Engineer: The target is an EVE domain-containing protein from Alkalicoccus.

Target sequence: MAQQSSSYLLNTNFKYNPEAHEAMLREGKAAAFYSPWKEKIERIQEGDRVFLYQSGTGIVAVGIGSGILDTQEYRGDPEEEYFTPLDQFHILKTPLSAPEMRQAAQSQFMFAQTMIALKQAQSDRLWNYIQENRL

Starting nanobody: EVQLQESGGGLVQAGGSLRLSCAASGRTSDIVQVGWFRQAPGKEREFVAEIYWDSGSTYYADSVKGRFTISRDNAKNTVYLQMNSLKPEDTAVYYCAALAETPYSEVYWGQGTQVTVSS

Predicted starting complex, target first:
Amino acid sequence: MAQQSSSYLLNTNFKYNPEAHEAMLREGKAAAFYSPWKEKIERIQEGDRVFLYQSGTGIVAVGIGSGILDTQEYRGDPEEEYFTPLDQFHILKTPLSAPEMRQAAQSQFMFAQTMIALKQAQSDRLWNYIQENRL
Amino acid sequence: EVQLQESGGGLVQAGGSLRLSCAASGRTSDIVQVGWFRQAPGKEREFVAEIYWDSGSTYYADSVKGRFTISRDNAKNTVYLQMNSLKPEDTAVYYCAALAETPYSEVYWGQGTQVTVSS
């Protein structure tokens, strides 16, 4: 069967957990914590696009799923962080705000619970705009 | 953890006005933004307006700019959508939604309120 790449918008949860947000950016990874949210990281496959979103700011980084899933201790609780390293990781020179995301994607998509899947057309427009204008 | 209840919908003639309310309860201190969305029969839910909790900045869909105003009453944890110059095309179920950042980022939705604009 033909393999389809997926695309995800992942909220870094900056207001509540700025330390985790900073680690995702520093290490170039997509991460989530505690059930049922951490298991969402399992959905990210090799080649998938990942857009890291900071509430109130917009998309701050992009990358490509490595296909590697790993876990680690979080705040003393074993295996409560799931993460996947992101290949081709880039922090945007200028974050892409929510209104700019809607305009670039030509889409009314919602902002993001922990992780949401993007439609292919949304992802292509958003990715191409970011590559051309914000890296 | 965050509960949202919309009110203020109803039947109105074209050119009329309505004010929708979205009352938030529960862990409201975690809210980072609130938005209004609408869904007409057979269509996907669409963005109408949003307000950012900390900055108070507002943004609108092009179709409602100049006619709708989103605002917030800080003391009541309530967000309003003032809808003026209503058109039949504004007929929809209107939902409020809140993005909250708790240990996990979550979007909470109200149950919706019907707005019907007759010609």

Analyst: All structures and binding outcomes here are computed predictions, not measurements.

Engineer: Numbering each chain sequentially, what do the binder mutations L99E, P103I and S105P do in CDR3?

Analyst: Predicted affinity increases, and this candidate becomes the parent sequence. E99 keeps leucine's contact with target F111 and adds hydrogen bonds to target N11 and S55, while S55 switches another bond from binder E101 to Q33. I103 extends its packing from target Y16 to Y34 as well. P105 gives up serine's hydrogen bonds and rests against target N11, N13, Q113 and T114. No single mutation can take the credit.

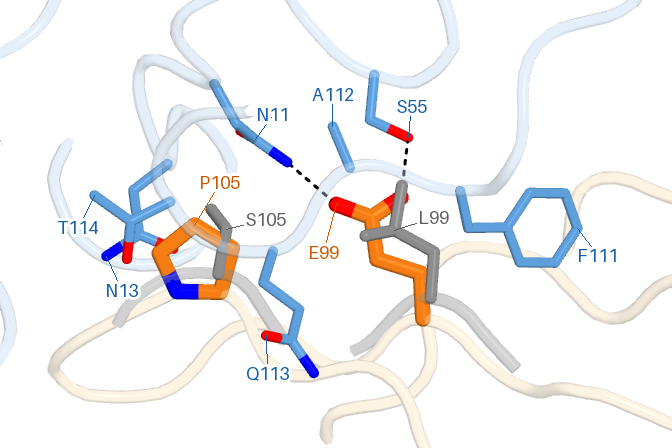
Binder S105P and L99E near target N11, S55, F111 and T114, with old side chains gray, new ones orange and target residues blue. Dashes in these pictures mark polar contacts in a single prediction; the discussion ignores those that don't recur across predictions.

Engineer: What about I103L?

Analyst: Predicted affinity is essentially unchanged, so I103 stays. Both isomers lie against target Y16 and Y34 and make a backbone hydrogen bond to target N13, suggesting that either hydrophobic shape suits these rings.

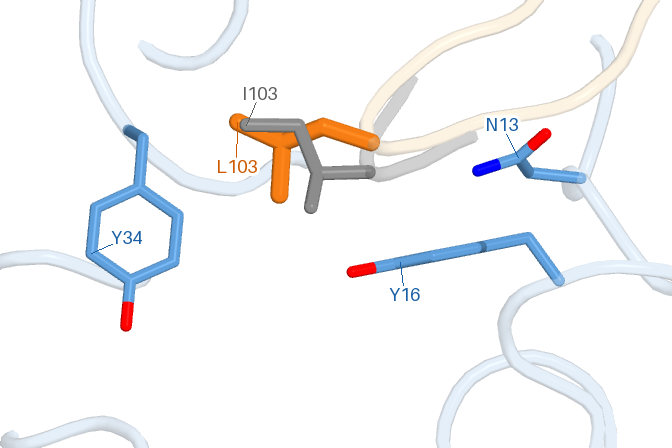
Binder I103L beside target N13, Y16 and Y34.

Engineer: How does P105Q fare?

Analyst: It is expected to be a much weaker binder. Proline nestles among target N11, N13, Q113 and T114, whereas the glutamine candidate cannot be placed reliably. A longer side chain may not fit there.

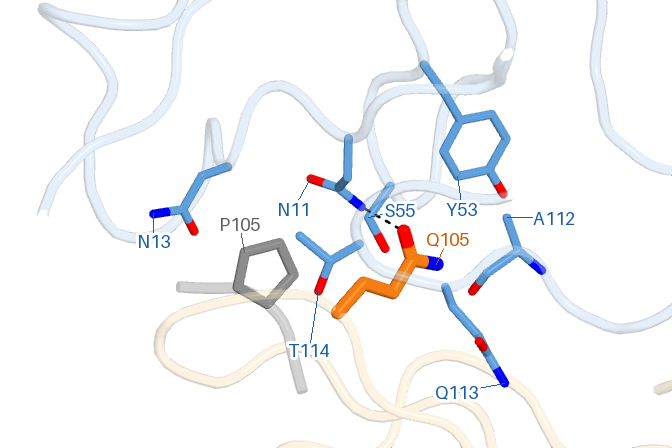
Binder P105Q among target N11, N13, Q113 and T114.

Engineer: And D30R in CDR1, Y52N in CDR2 and I103L together?

Analyst: Predicted affinity is far lower. R30 reaches target Y16, and binder Q33 moves its hydrogen bond from target S55 to Y53. The smaller N52 loses most of tyrosine's contact with target G56. Since I103L alone is neutral, the other mutations are the likelier cause.

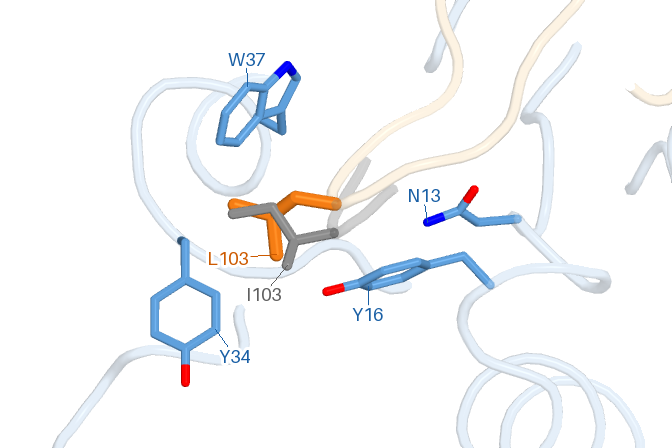
Binder I103L with target N13, Y16, Y34 and W37.

Engineer: What happens with V34P, D54W and Y104F, one in each CDR?

Analyst: The candidate underperforms badly in silico and has no dependable bound structure. In the parent sequence, V34 and D54 only graze target F111 and K15, respectively, while Y104 leans on target W37. Proline might distort the binder's backbone, but the effects cannot be separated.

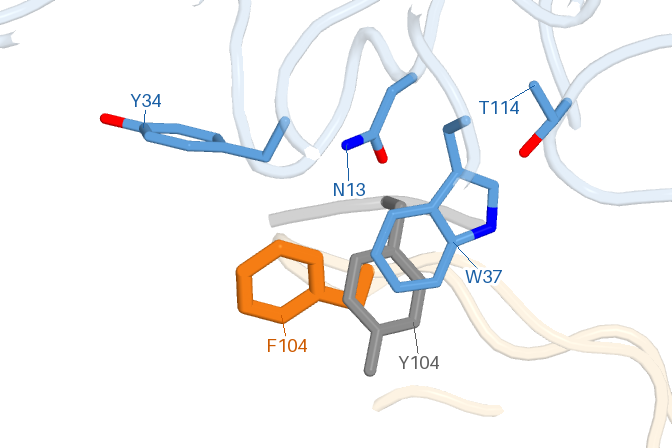
Binder Y104F near target Y34 and W37.

Engineer: What does V107T do in CDR3?

Analyst: Predicted affinity decreases sharply. Valine sits against target F111 and Q113. Threonine is similar in size but replaces a methyl with a hydroxyl, so the site may need a nonpolar group, though there is no trustworthy pose to confirm it.

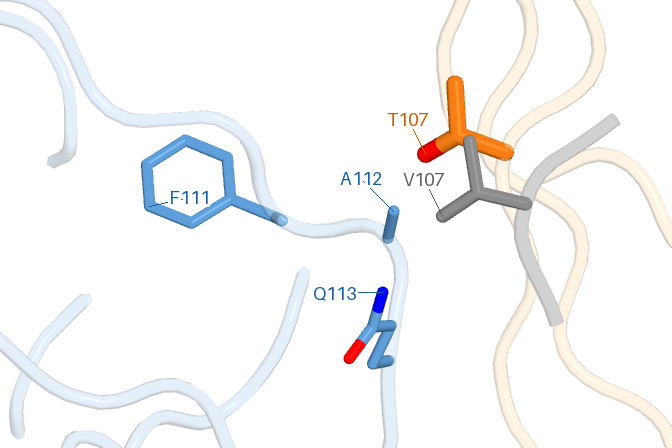
Binder V107T beside target F111, A112 and Q113.

Engineer: And P105R?

Analyst: This is expected to be a far weaker binder, and its placement is uncertain. As with glutamine, a long, flexible side chain may overfill the space proline occupies by target N11, N13 and T114.

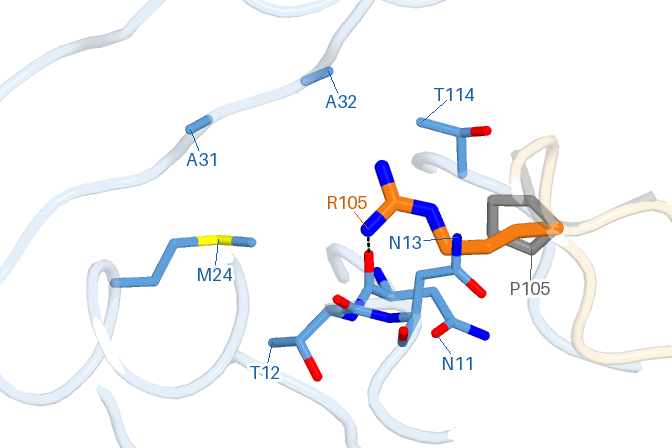
Binder P105R near target N11, N13 and T114.

Engineer: How about Q33E in CDR1?

Analyst: It performs about equally in silico, so Q33 stays. Both side chains hydrogen-bond to target S55 and touch target F111, suggesting that their shared shape and ability to accept a hydrogen bond are enough.

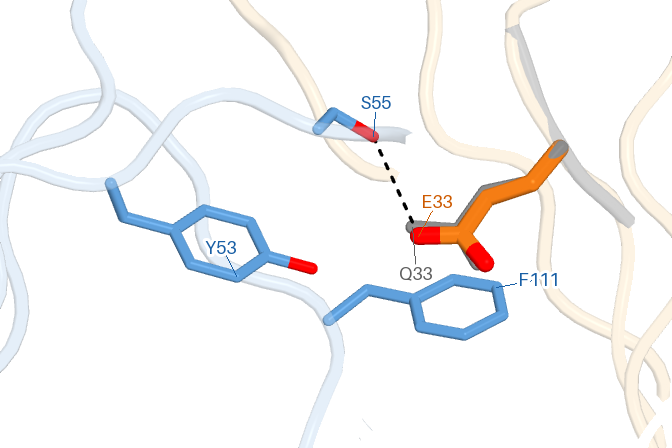
Binder Q33E with target Y53, S55 and F111.

Engineer: What comes of combining Q33R, P105S and E106T?

Analyst: Predicted affinity is lower. R33 bonds to target Y53 instead of S55 and brings positive charge near target R102, which may repel it. S105 recovers hydrogen bonds to target N11 and T114 but packs less broadly than proline. Binder position 106 has only glancing contact either way. Each mutation's share of the loss is unknown.

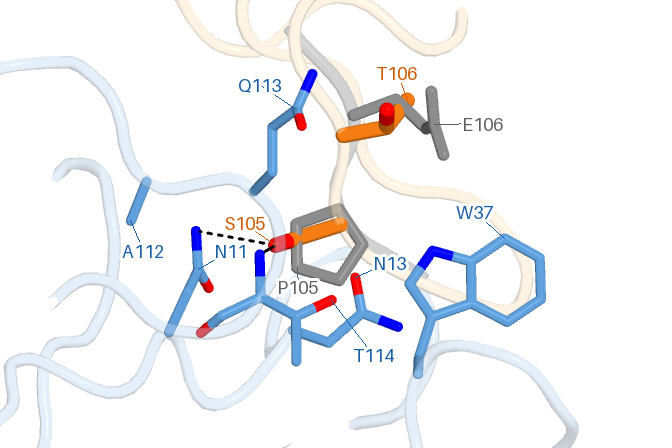
Binder P105S and E106T near target N11, W37, Q113 and T114.

Engineer: What about E50Q in CDR2?

Analyst: Predicted affinity holds steady, and E50 is retained. Its salt bridge to target R102 becomes a hydrogen bond, and Q50 also meets target F111. A neutral polar partner appears sufficient here.

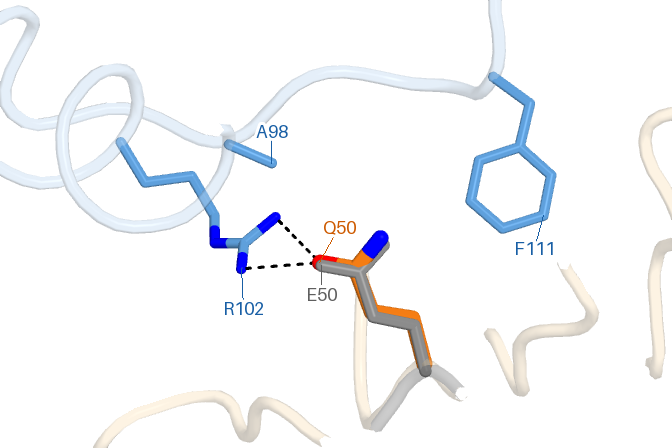
Binder E50Q beside target R102 and F111.

Engineer: And Y59N, also in CDR2?

Analyst: It outperforms the parent sequence in silico and replaces it. Both the large aromatic tyrosine and the small polar asparagine rest on target P99, so the contacts do not explain the gain.

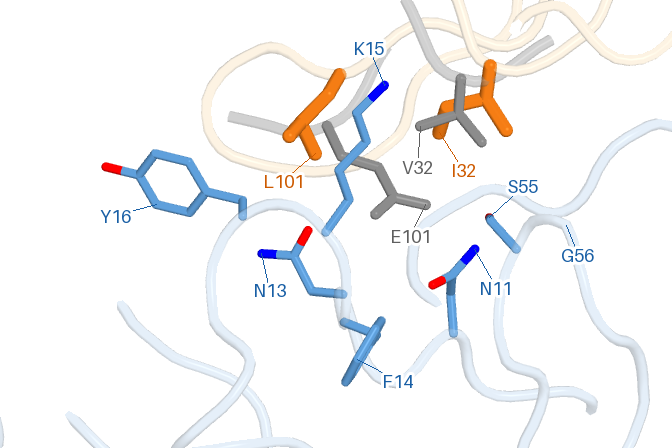
Engineer: Setting Y59N aside, how do D30Y and V32I in CDR1, with E101L in CDR3, compare with the parent sequence that precedes it?

Analyst: Predicted affinity is much lower, with no reliable pose. In that parent sequence, D30 skims target K15, V32 contacts target K15 and S55, and E101 hydrogen-bonds to the backbone of target F14 and K15. Leucine's side chain cannot make those bonds, a plausible cost, though the CDR1 mutations may contribute. These mutations are dropped, and Y59N carries forward.

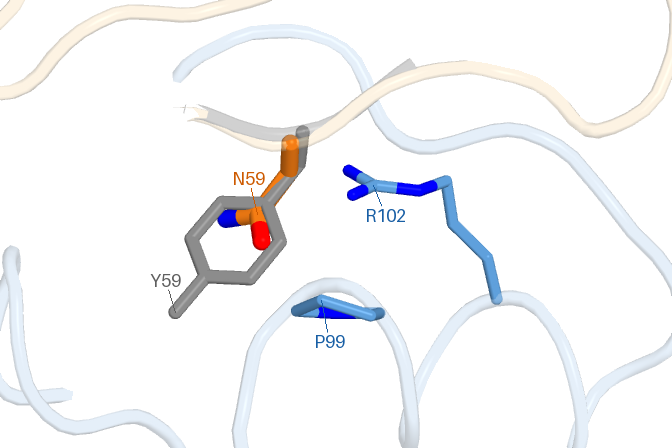
Binder Y59N near target P99 and R102.

Engineer: What do S29G, N59W and Y104P do together?

Analyst: Predicted affinity decreases greatly, and no convincing complex emerges. In the parent sequence, the S29 backbone bonds to target K15, N59 meets target P99, and Y104 meets target W37. Glycine could loosen CDR1, tryptophan could crowd its site, or proline could bend CDR3.

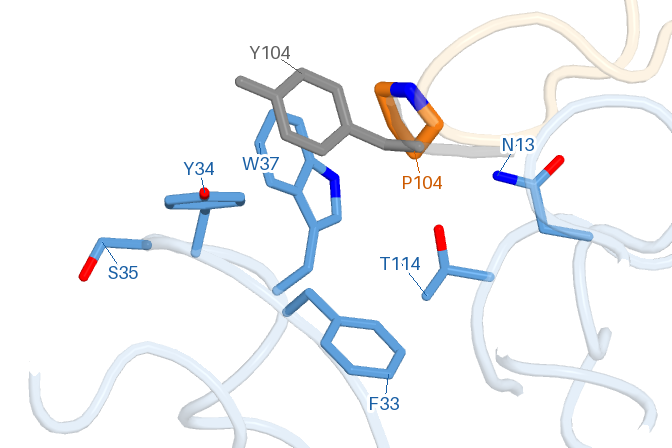
Binder Y104P near target F33, Y34 and W37.

Engineer: How does Y104I alone compare?

Analyst: It is expected to be a stronger binder and becomes the parent sequence. Isoleucine keeps tyrosine's contact with target W37 and adds target Y34, which binder I103 also regains. A compact, branched hydrophobic side chain may fit these aromatic rings better.

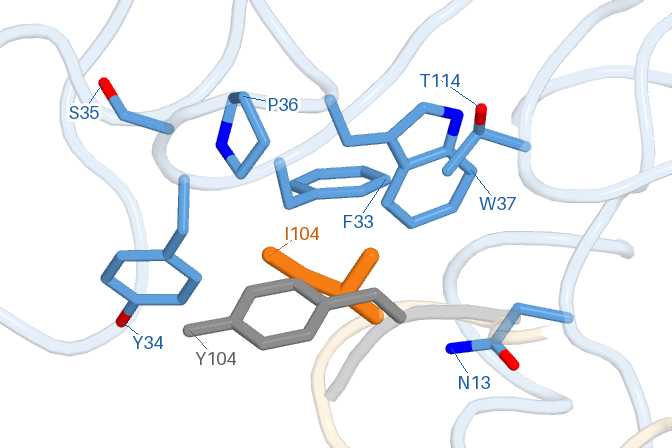
Binder Y104I beside target Y34 and W37.

Engineer: And E99R, T102V and P105G in CDR3?

Analyst: That candidate underperforms by a wide margin in silico, leaving its binding mode unresolved. Arginine reverses the charge of E99, which bonds to target N11 and S55, and glycine removes proline's rigidity and packing surface. T102 bonds to target N13 through its backbone, which valine could also do. Any of the three may contribute.

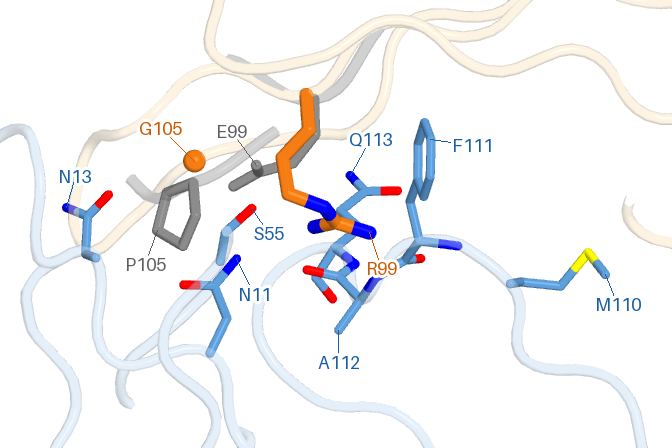
Binder E99R and P105G, laid onto the parent sequence's pose, near target N11, N13, S55 and F111.

Engineer: Which design comes out best overall?

Analyst: The one carrying Y59N, L99E, P103I, Y104I and S105P. Its predicted affinity is far higher than the starting nanobody's, and its interface is modelled with confidence.

Final sequence: EVQLQESGGGLVQAGGSLRLSCAASGRTSDIVQVGWFRQAPGKEREFVAEIYWDSGSTNYADSVKGRFTISRDNAKNTVYLQMNSLKPEDTAVYYCAAEAETIIPEVYWGQGTQVTVSS

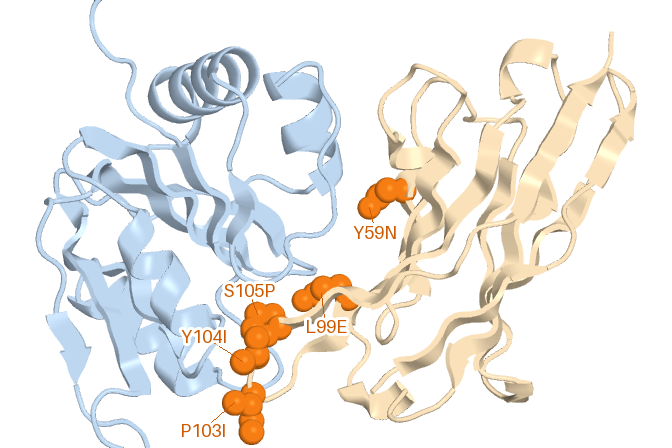
The final complex, with the target pale blue, the binder pale orange and side chains that differ from the start as orange spheres.

Engineer: What does this target want from a binder?

Analyst: The predictions favor a CDR3 combining polar anchors with compact hydrophobic residues. Binder E99 bonds to target N11 and S55, and binder E101 to the target's F14 and K15 backbone, although neither is varied alone. Isoleucine or leucine at binder 103 and isoleucine at 104 suit the target's Y16, Y34 and W37. Proline is favored at binder 105, and valine at 107 against target F111.

Elsewhere, glutamine or glutamate serves at binder 33 and 50, facing target S55 and R102, and asparagine is preferred to tyrosine at 59. Framework F37, never varied, covers target M110 and F111.

The predictions most clearly disfavor long side chains at binder 105 and polar threonine at 107. More tentatively, since these mutations come in combinations, they disfavor arginine at binder 33 or 99, proline at 34 or 104, and losing Y52 or E101.